Scientist: The target is a winged helix-turn-helix transcriptional regulator from Chloroflexota, with this sequence: MTAESTHITDKPSASSPTTRQPDACCNLLPGLRLEEGEATRLANLFKALSHPVRLQIVDLLSRYGGQVCVCDIEQHFSLSQPTISHHLKILRQAGLLEAEQRGVWVYYHTRPEILAELHRLMADLAAGPAQRPEEVSA

The starting minibinder is: MKIEIAKAFFDDSEDPKSIRIDFPSGLVVKIDLEKNELSVIKGELGETLDVLAKFEDEDGDLYYLGKFYKDGSYIMHQIGEDAYEELAKKYQ

Colleague: All the structures and outcomes we discuss are computed predictions, and none comes from an experiment.

Scientist: With the starting design as our template, what does Q78I in the binder's strand 7 do?

Colleague: It ranks far worse. Q78 hydrogen-bonds to the target's S85 and Y108, rests against both and V106, and bonds through its backbone to target Q81. With isoleucine, no reliable complex is predicted. A hydrocarbon side chain cannot replace the amide's hydrogen bonds, which may be part of the cost.

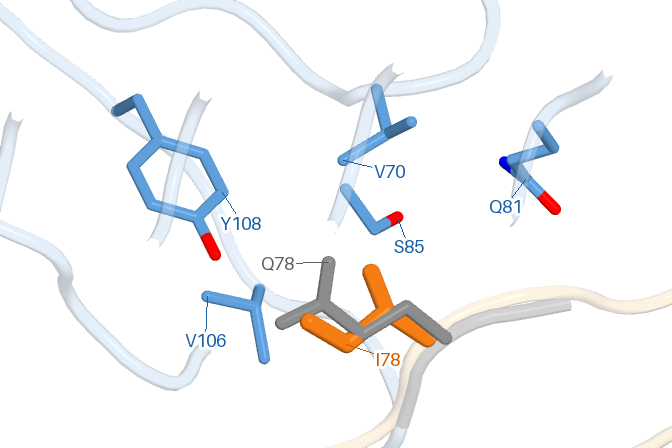
Q78I beside target V70, Q81, S85, V106 and Y108, with the old side chain gray, the new one orange and target residues blue. The close-ups each come from a single predicted structure, whose polar contacts are dashed; only those that persist from model to model count as bonds in the text.

Scientist: What about the loop swaps D12N and L33T together?

Colleague: That variant ranks worse, and its placement is uncertain. Binder D12 has no lasting contact, while L33 only grazes the target's S80, P82 and T83. Such faint contacts don't explain the drop.

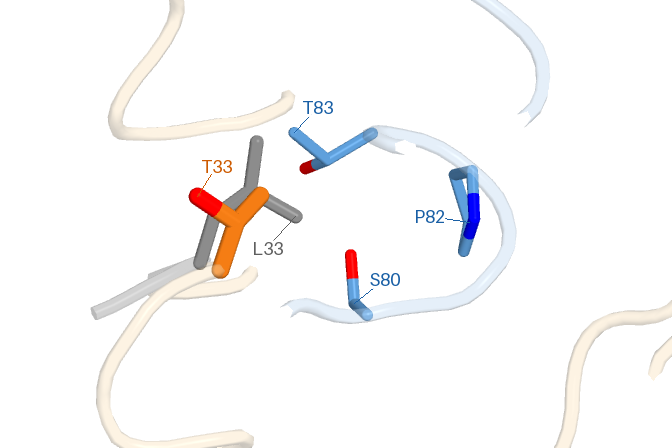
L33T near target S80, P82 and T83.

Scientist: And E14W in a loop, with H77I in strand 7?

Colleague: Worse as well, with no dependable pose. Binder E14 brushes the target's H51, R54, H86 and H87, and binder H77 hydrogen-bonds to target Q81 while lying against W105. Isoleucine gives up that polar group, and tryptophan replaces an acid with bulk near an arginine. Either could be responsible.

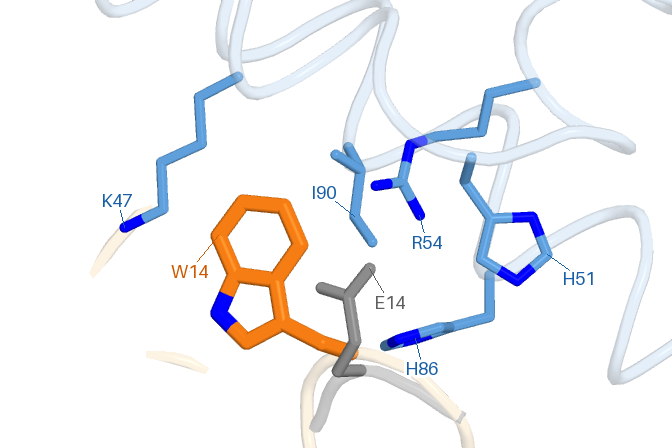
E14W among target K47, H51, R54, H86 and I90.

Scientist: Back at position 78, how does Q78L fare?

Colleague: It ranks worse than the template, and the binder finds no clear position. Leucine branches farther from the backbone than isoleucine, but it is equally unable to hydrogen-bond to the target's S85 and Y108. Similar size alone seems insufficient to replace glutamine.

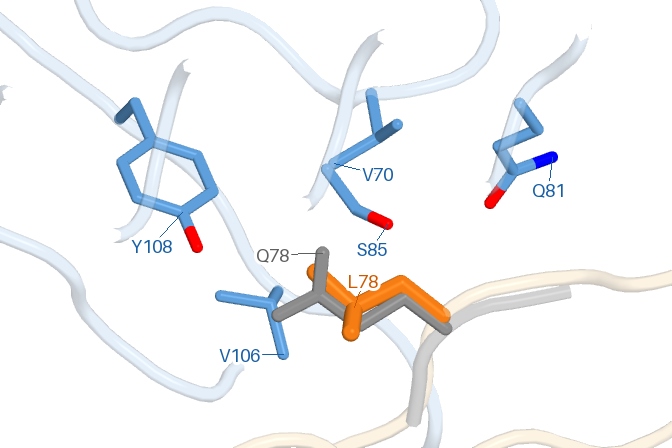
Q78L with target V70, Q81, S85, V106 and Y108.

Scientist: Suppose we pair E14H with G80I, both in loops.

Colleague: The ranking is far worse, and no convincing complex emerges. Binder G80 makes a backbone-to-backbone hydrogen bond with target V104. Glycine permits close approaches and backbone angles that isoleucine resists, so crowding is plausible, though losing the binder's acid at 14 may also matter.

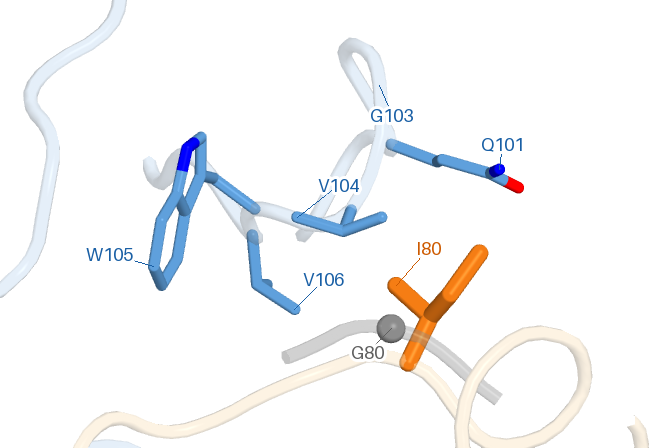
G80I beside target Q101, G103, V104, W105 and V106.

Scientist: What happens with D61A in strand 6 and E81K in helix 1?

Colleague: This pair ranks better and becomes the template. Binder D61 has no steady partner, whereas A61 just reaches the target's K89 and R92. Binder position 81 keeps its backbone hydrogen bond to target Q101, and elsewhere binder D15 gains a hydrogen bond to target H51. That bond may help, but the two swaps' shares aren't separable here.

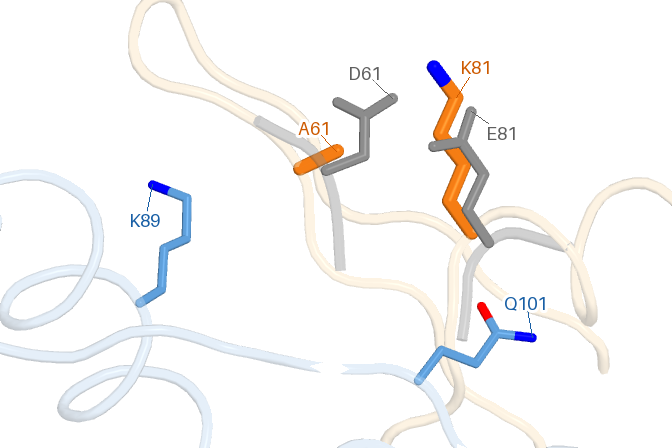
D61A and E81K with target K89 and Q101.

Scientist: From there, what about D57W in a loop and D82T in helix 1?

Colleague: They rank far worse, leaving the pose in doubt. Binder D57 forms a salt bridge with target K89, which tryptophan cannot do. D82 meets target Q101 through a backbone hydrogen bond, which should depend less on the side chain. I suspect the lost charge pair, although neither swap is isolated.

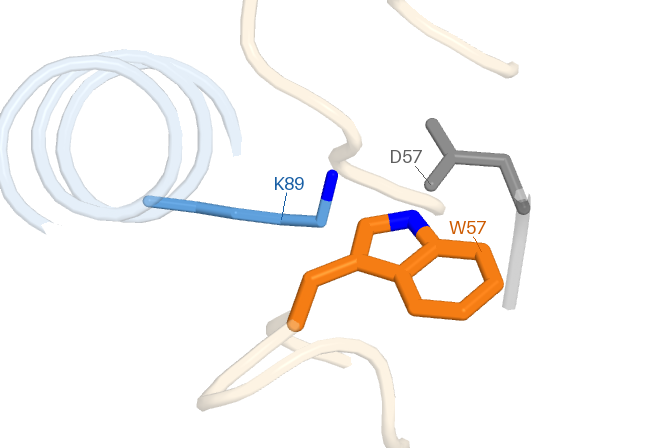
D57W near target K89, with the variant laid onto the template's pose.

Scientist: How does Q78I do on this template?

Colleague: It ranks worse here too, though now there is a pose to inspect. I78 retains the backbone bond to target Q81 and the packing against V70 and S85, but loses glutamine's contact with V106 and Y108, including the hydrogen bond to Y108. Binder Y64 also slips off target P82. Glutamine's reach and polar tip both appear useful.

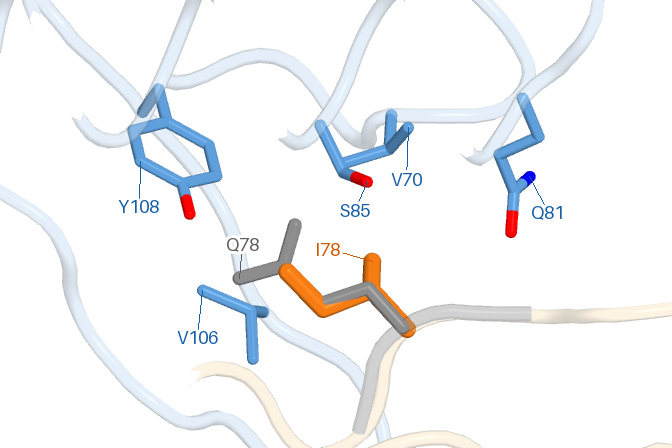
Q78I surrounded by target V70, Q81, S85, V106 and Y108.

Scientist: And Y64F, in strand 6?

Colleague: That ranks far better, so it joins the template. Both rings sit against the target's P82 and S85, and only the hydroxyl goes. It hydrogen-bonds to S85 in the starting design but not in the template receiving this swap, so removing it may spare the cost of burying an unpaired polar group. The gain comes even though binder Q78 loses packing against target S85 and Y108.

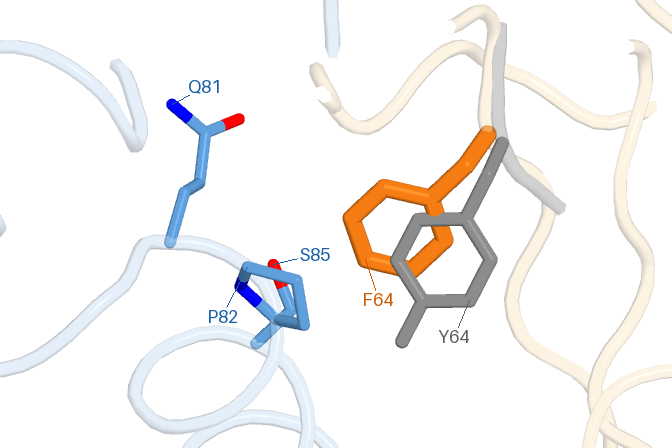
Y64F beside target Q81, P82 and S85.

Scientist: What does H77N do in strand 7?

Colleague: The ranking is about level, and the template keeps histidine. Asparagine preserves both the hydrogen bond to target Q81 and the contact with W105, suggesting that a small amide can do the ring's job.

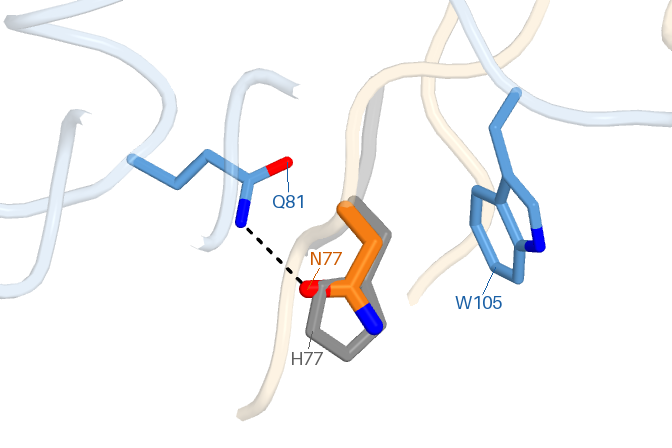
H77N with target Q81 and W105.

Scientist: How about D59A with I79N, both in loops?

Colleague: Far worse, with no trustworthy placement. Binder D59 leans on target Q93, and I79 covers the target's V104 and W105. Asparagine is a poor chemical match for that hydrophobic surface, while alanine shortens the reach toward Q93. Both changes may contribute.

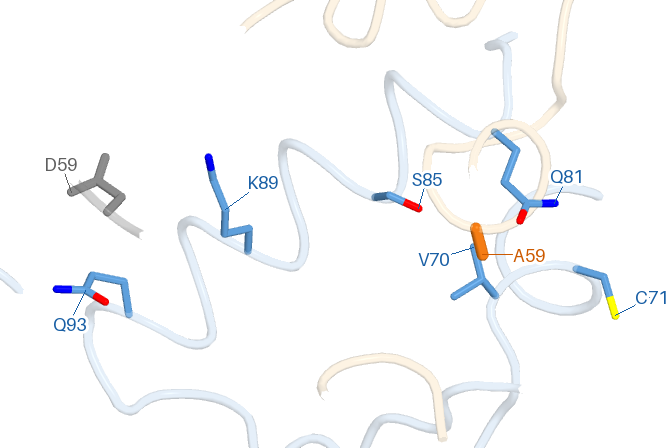
D59A laid onto the template's pose, with target V70, C71, Q81, S85, K89 and Q93.

Scientist: And I19L in strand 2?

Colleague: It roughly ties with the template and isn't kept. Either hydrophobic side chain rests on target P82. Binder L33, F55 and Q78 pick up packing against target P82, K89 and S85, respectively, so extra contacts need not mean a better rank.

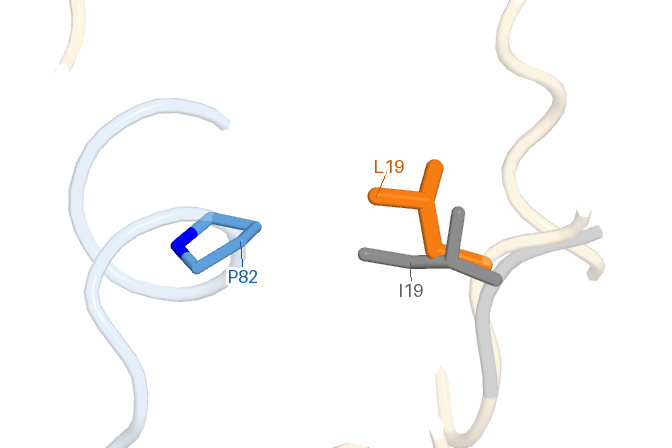
I19L next to target P82.

Scientist: What comes of S13A in a loop plus F64I in strand 6?

Colleague: The variant ranks worse. A13 keeps serine's backbone hydrogen bond to target H86, but I64 loses the ring's hold on target P82 and S85. Binder L62 also leaves target K89, although binder Q78 regains packing against target S85. The missing ring looks the likelier cause, without being isolated.

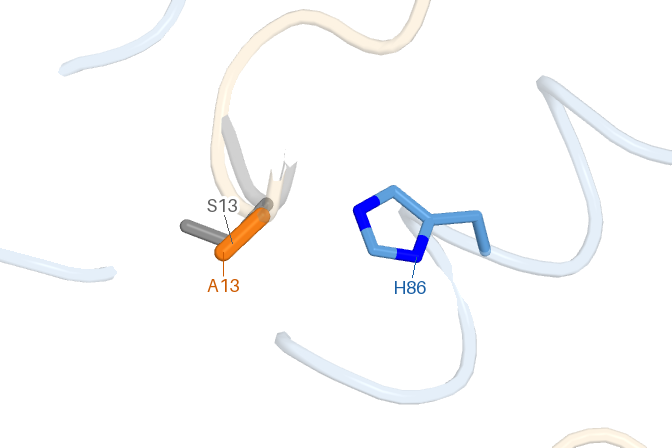
S13A beside target H86.

Scientist: What if K81E restores the glutamate in helix 1?

Colleague: There is little difference in rank, and lysine stays. The backbone bond to target Q101 survives the charge reversal, and binder D59 adds a contact with target K89. Charge seems unimportant at position 81, hinting that D61A matters more in the earlier pair, though the template has changed since.

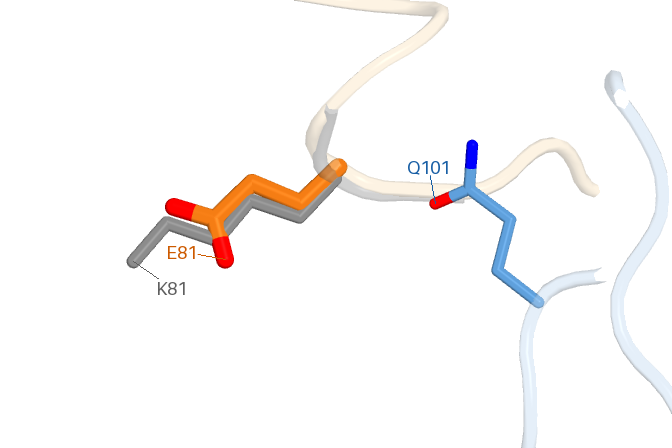
K81E with target Q101.

Scientist: How does the loop swap D15T rank?

Colleague: Worse. Threonine still hydrogen-bonds to target H51, as aspartate does, but binder S13 loses its backbone bond to target H86. Perhaps the branched, uncharged side chain shifts the loop, keeping its own partner at a neighbour's expense.

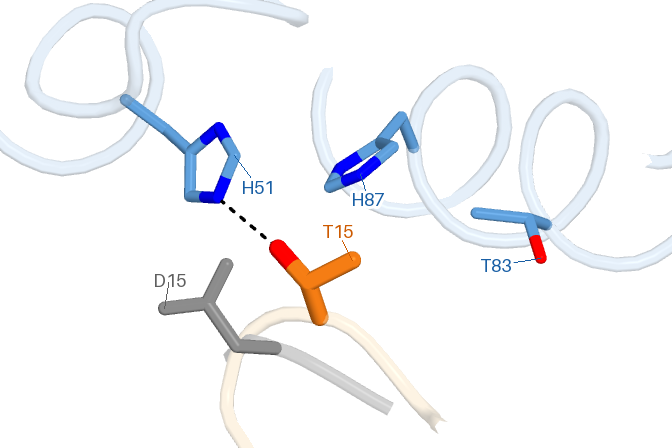
D15T near target H51, T83 and H87.

Scientist: And F10Y in strand 1 with E14D in the nearby loop?

Colleague: They rank about the same, so neither is adopted. Y10 keeps phenylalanine's packing against target P82 and H86 and adds a hydrogen bond to the P82 backbone. D14 retains the salt bridge to target R54, while its backbone bond moves from target H51 to R54. Binder D15 gains packing against H51. Preserving the ring and the charge may be why the rank holds.

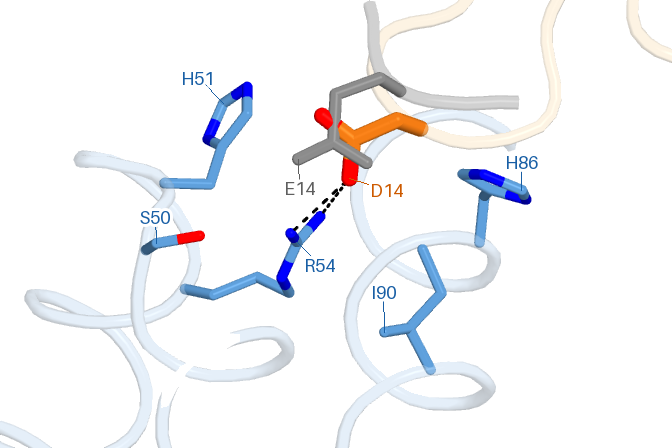
E14D among target S50, H51, R54, H86 and I90.

Scientist: Where does D57V in a loop, combined with F64I in strand 6, land?

Colleague: It ranks far worse, and no reliable arrangement is predicted. Valine cannot make aspartate's salt bridge to target K89, and isoleucine removes the ring lying against target P82 and S85. Both variants lacking D57 fall steeply, which suggests the acid matters, but each carries a second swap.

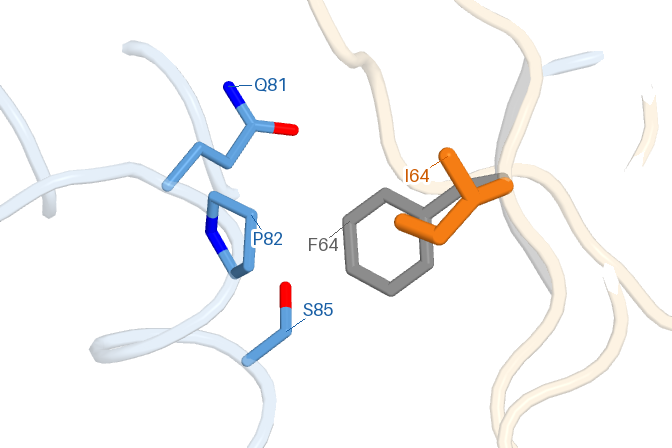
F64I beside target Q81, P82 and S85, with the variant laid onto the template's pose.

Scientist: What about Y74I in strand 7 and D82H in helix 1?

Colleague: The rank is essentially unchanged, and the template stands. Binder Y74 only skims target S80, so little seems lost when isoleucine makes no stable contact. H82 maintains aspartate's backbone hydrogen bond to target Q101.

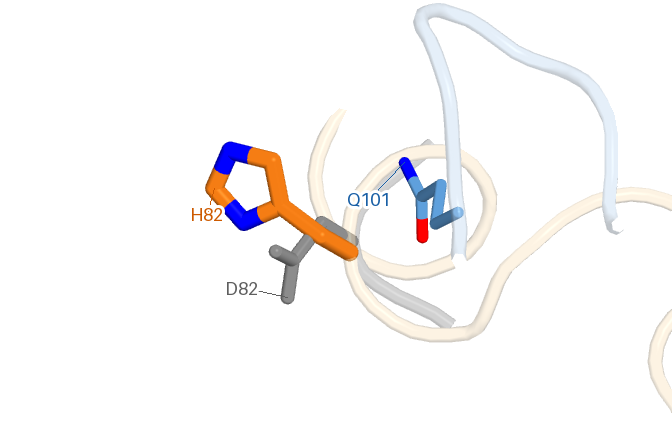
D82H with target Q101.

Scientist: And F55E in strand 5 with D59N in a loop?

Colleague: This variant ranks better, and both swaps enter the template. Binder F55 has no consistent partner, whereas E55 forms a salt bridge with target K89. N59 keeps aspartate's contact with target Q93 and also rests against K89 and I90. Binder L33 gains packing against target P82 as binder I19 loses it, and binder Q78 settles against target S85. The added charge pair is a plausible reason, but either swap could contribute.

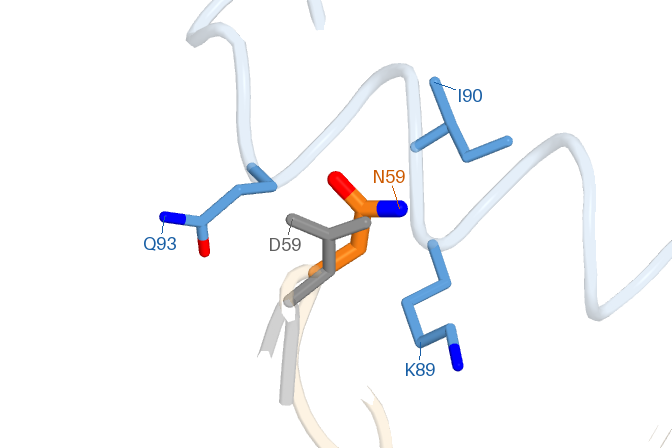
D59N near target K89, I90 and Q93.

Scientist: Which design ranks best overall?

Colleague: That last one, carrying F55E, D59N, D61A, Y64F and E81K. It ranks far better than the start, and its interface is predicted with confidence. Its sequence is: MKIEIAKAFFDDSEDPKSIRIDFPSGLVVKIDLEKNELSVIKGELGETLDVLAKEEDENGALYFLGKFYKDGSYIMHQIGKDAYEELAKKYQ

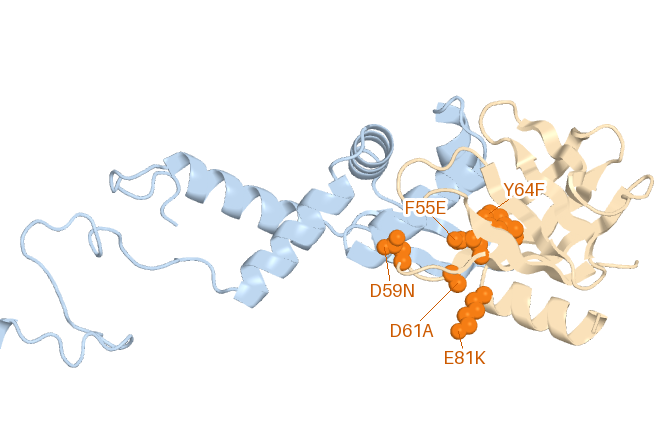
The whole final complex, with the target pale blue, the binder pale orange and the side chains that differ from the start as orange spheres.

Scientist: So what does this target want from a binder?

Colleague: The predictions favor phenylalanine at binder position 64, against target P82 and S85, and glutamine at binder 78, reaching target S85 and Y108. Single swaps support both, as well as aspartate over threonine at binder 15, beside target H51. Paired swaps point less firmly to acids at 55 and 57 for target K89, asparagine at 59, an acid at 14 for target R54, and a hydrophobic residue at 79 followed by glycine along target V104 and W105.

Binder position 77 accepts histidine or asparagine, 19 isoleucine or leucine, and 10 phenylalanine or tyrosine, while 81 and 82 bond through the backbone and appear more forgiving. The predictions argue against isoleucine or leucine at 78 and, more tentatively, against losing the ring at 64, removing the charge at 57, making 79 polar or adding bulk at 80.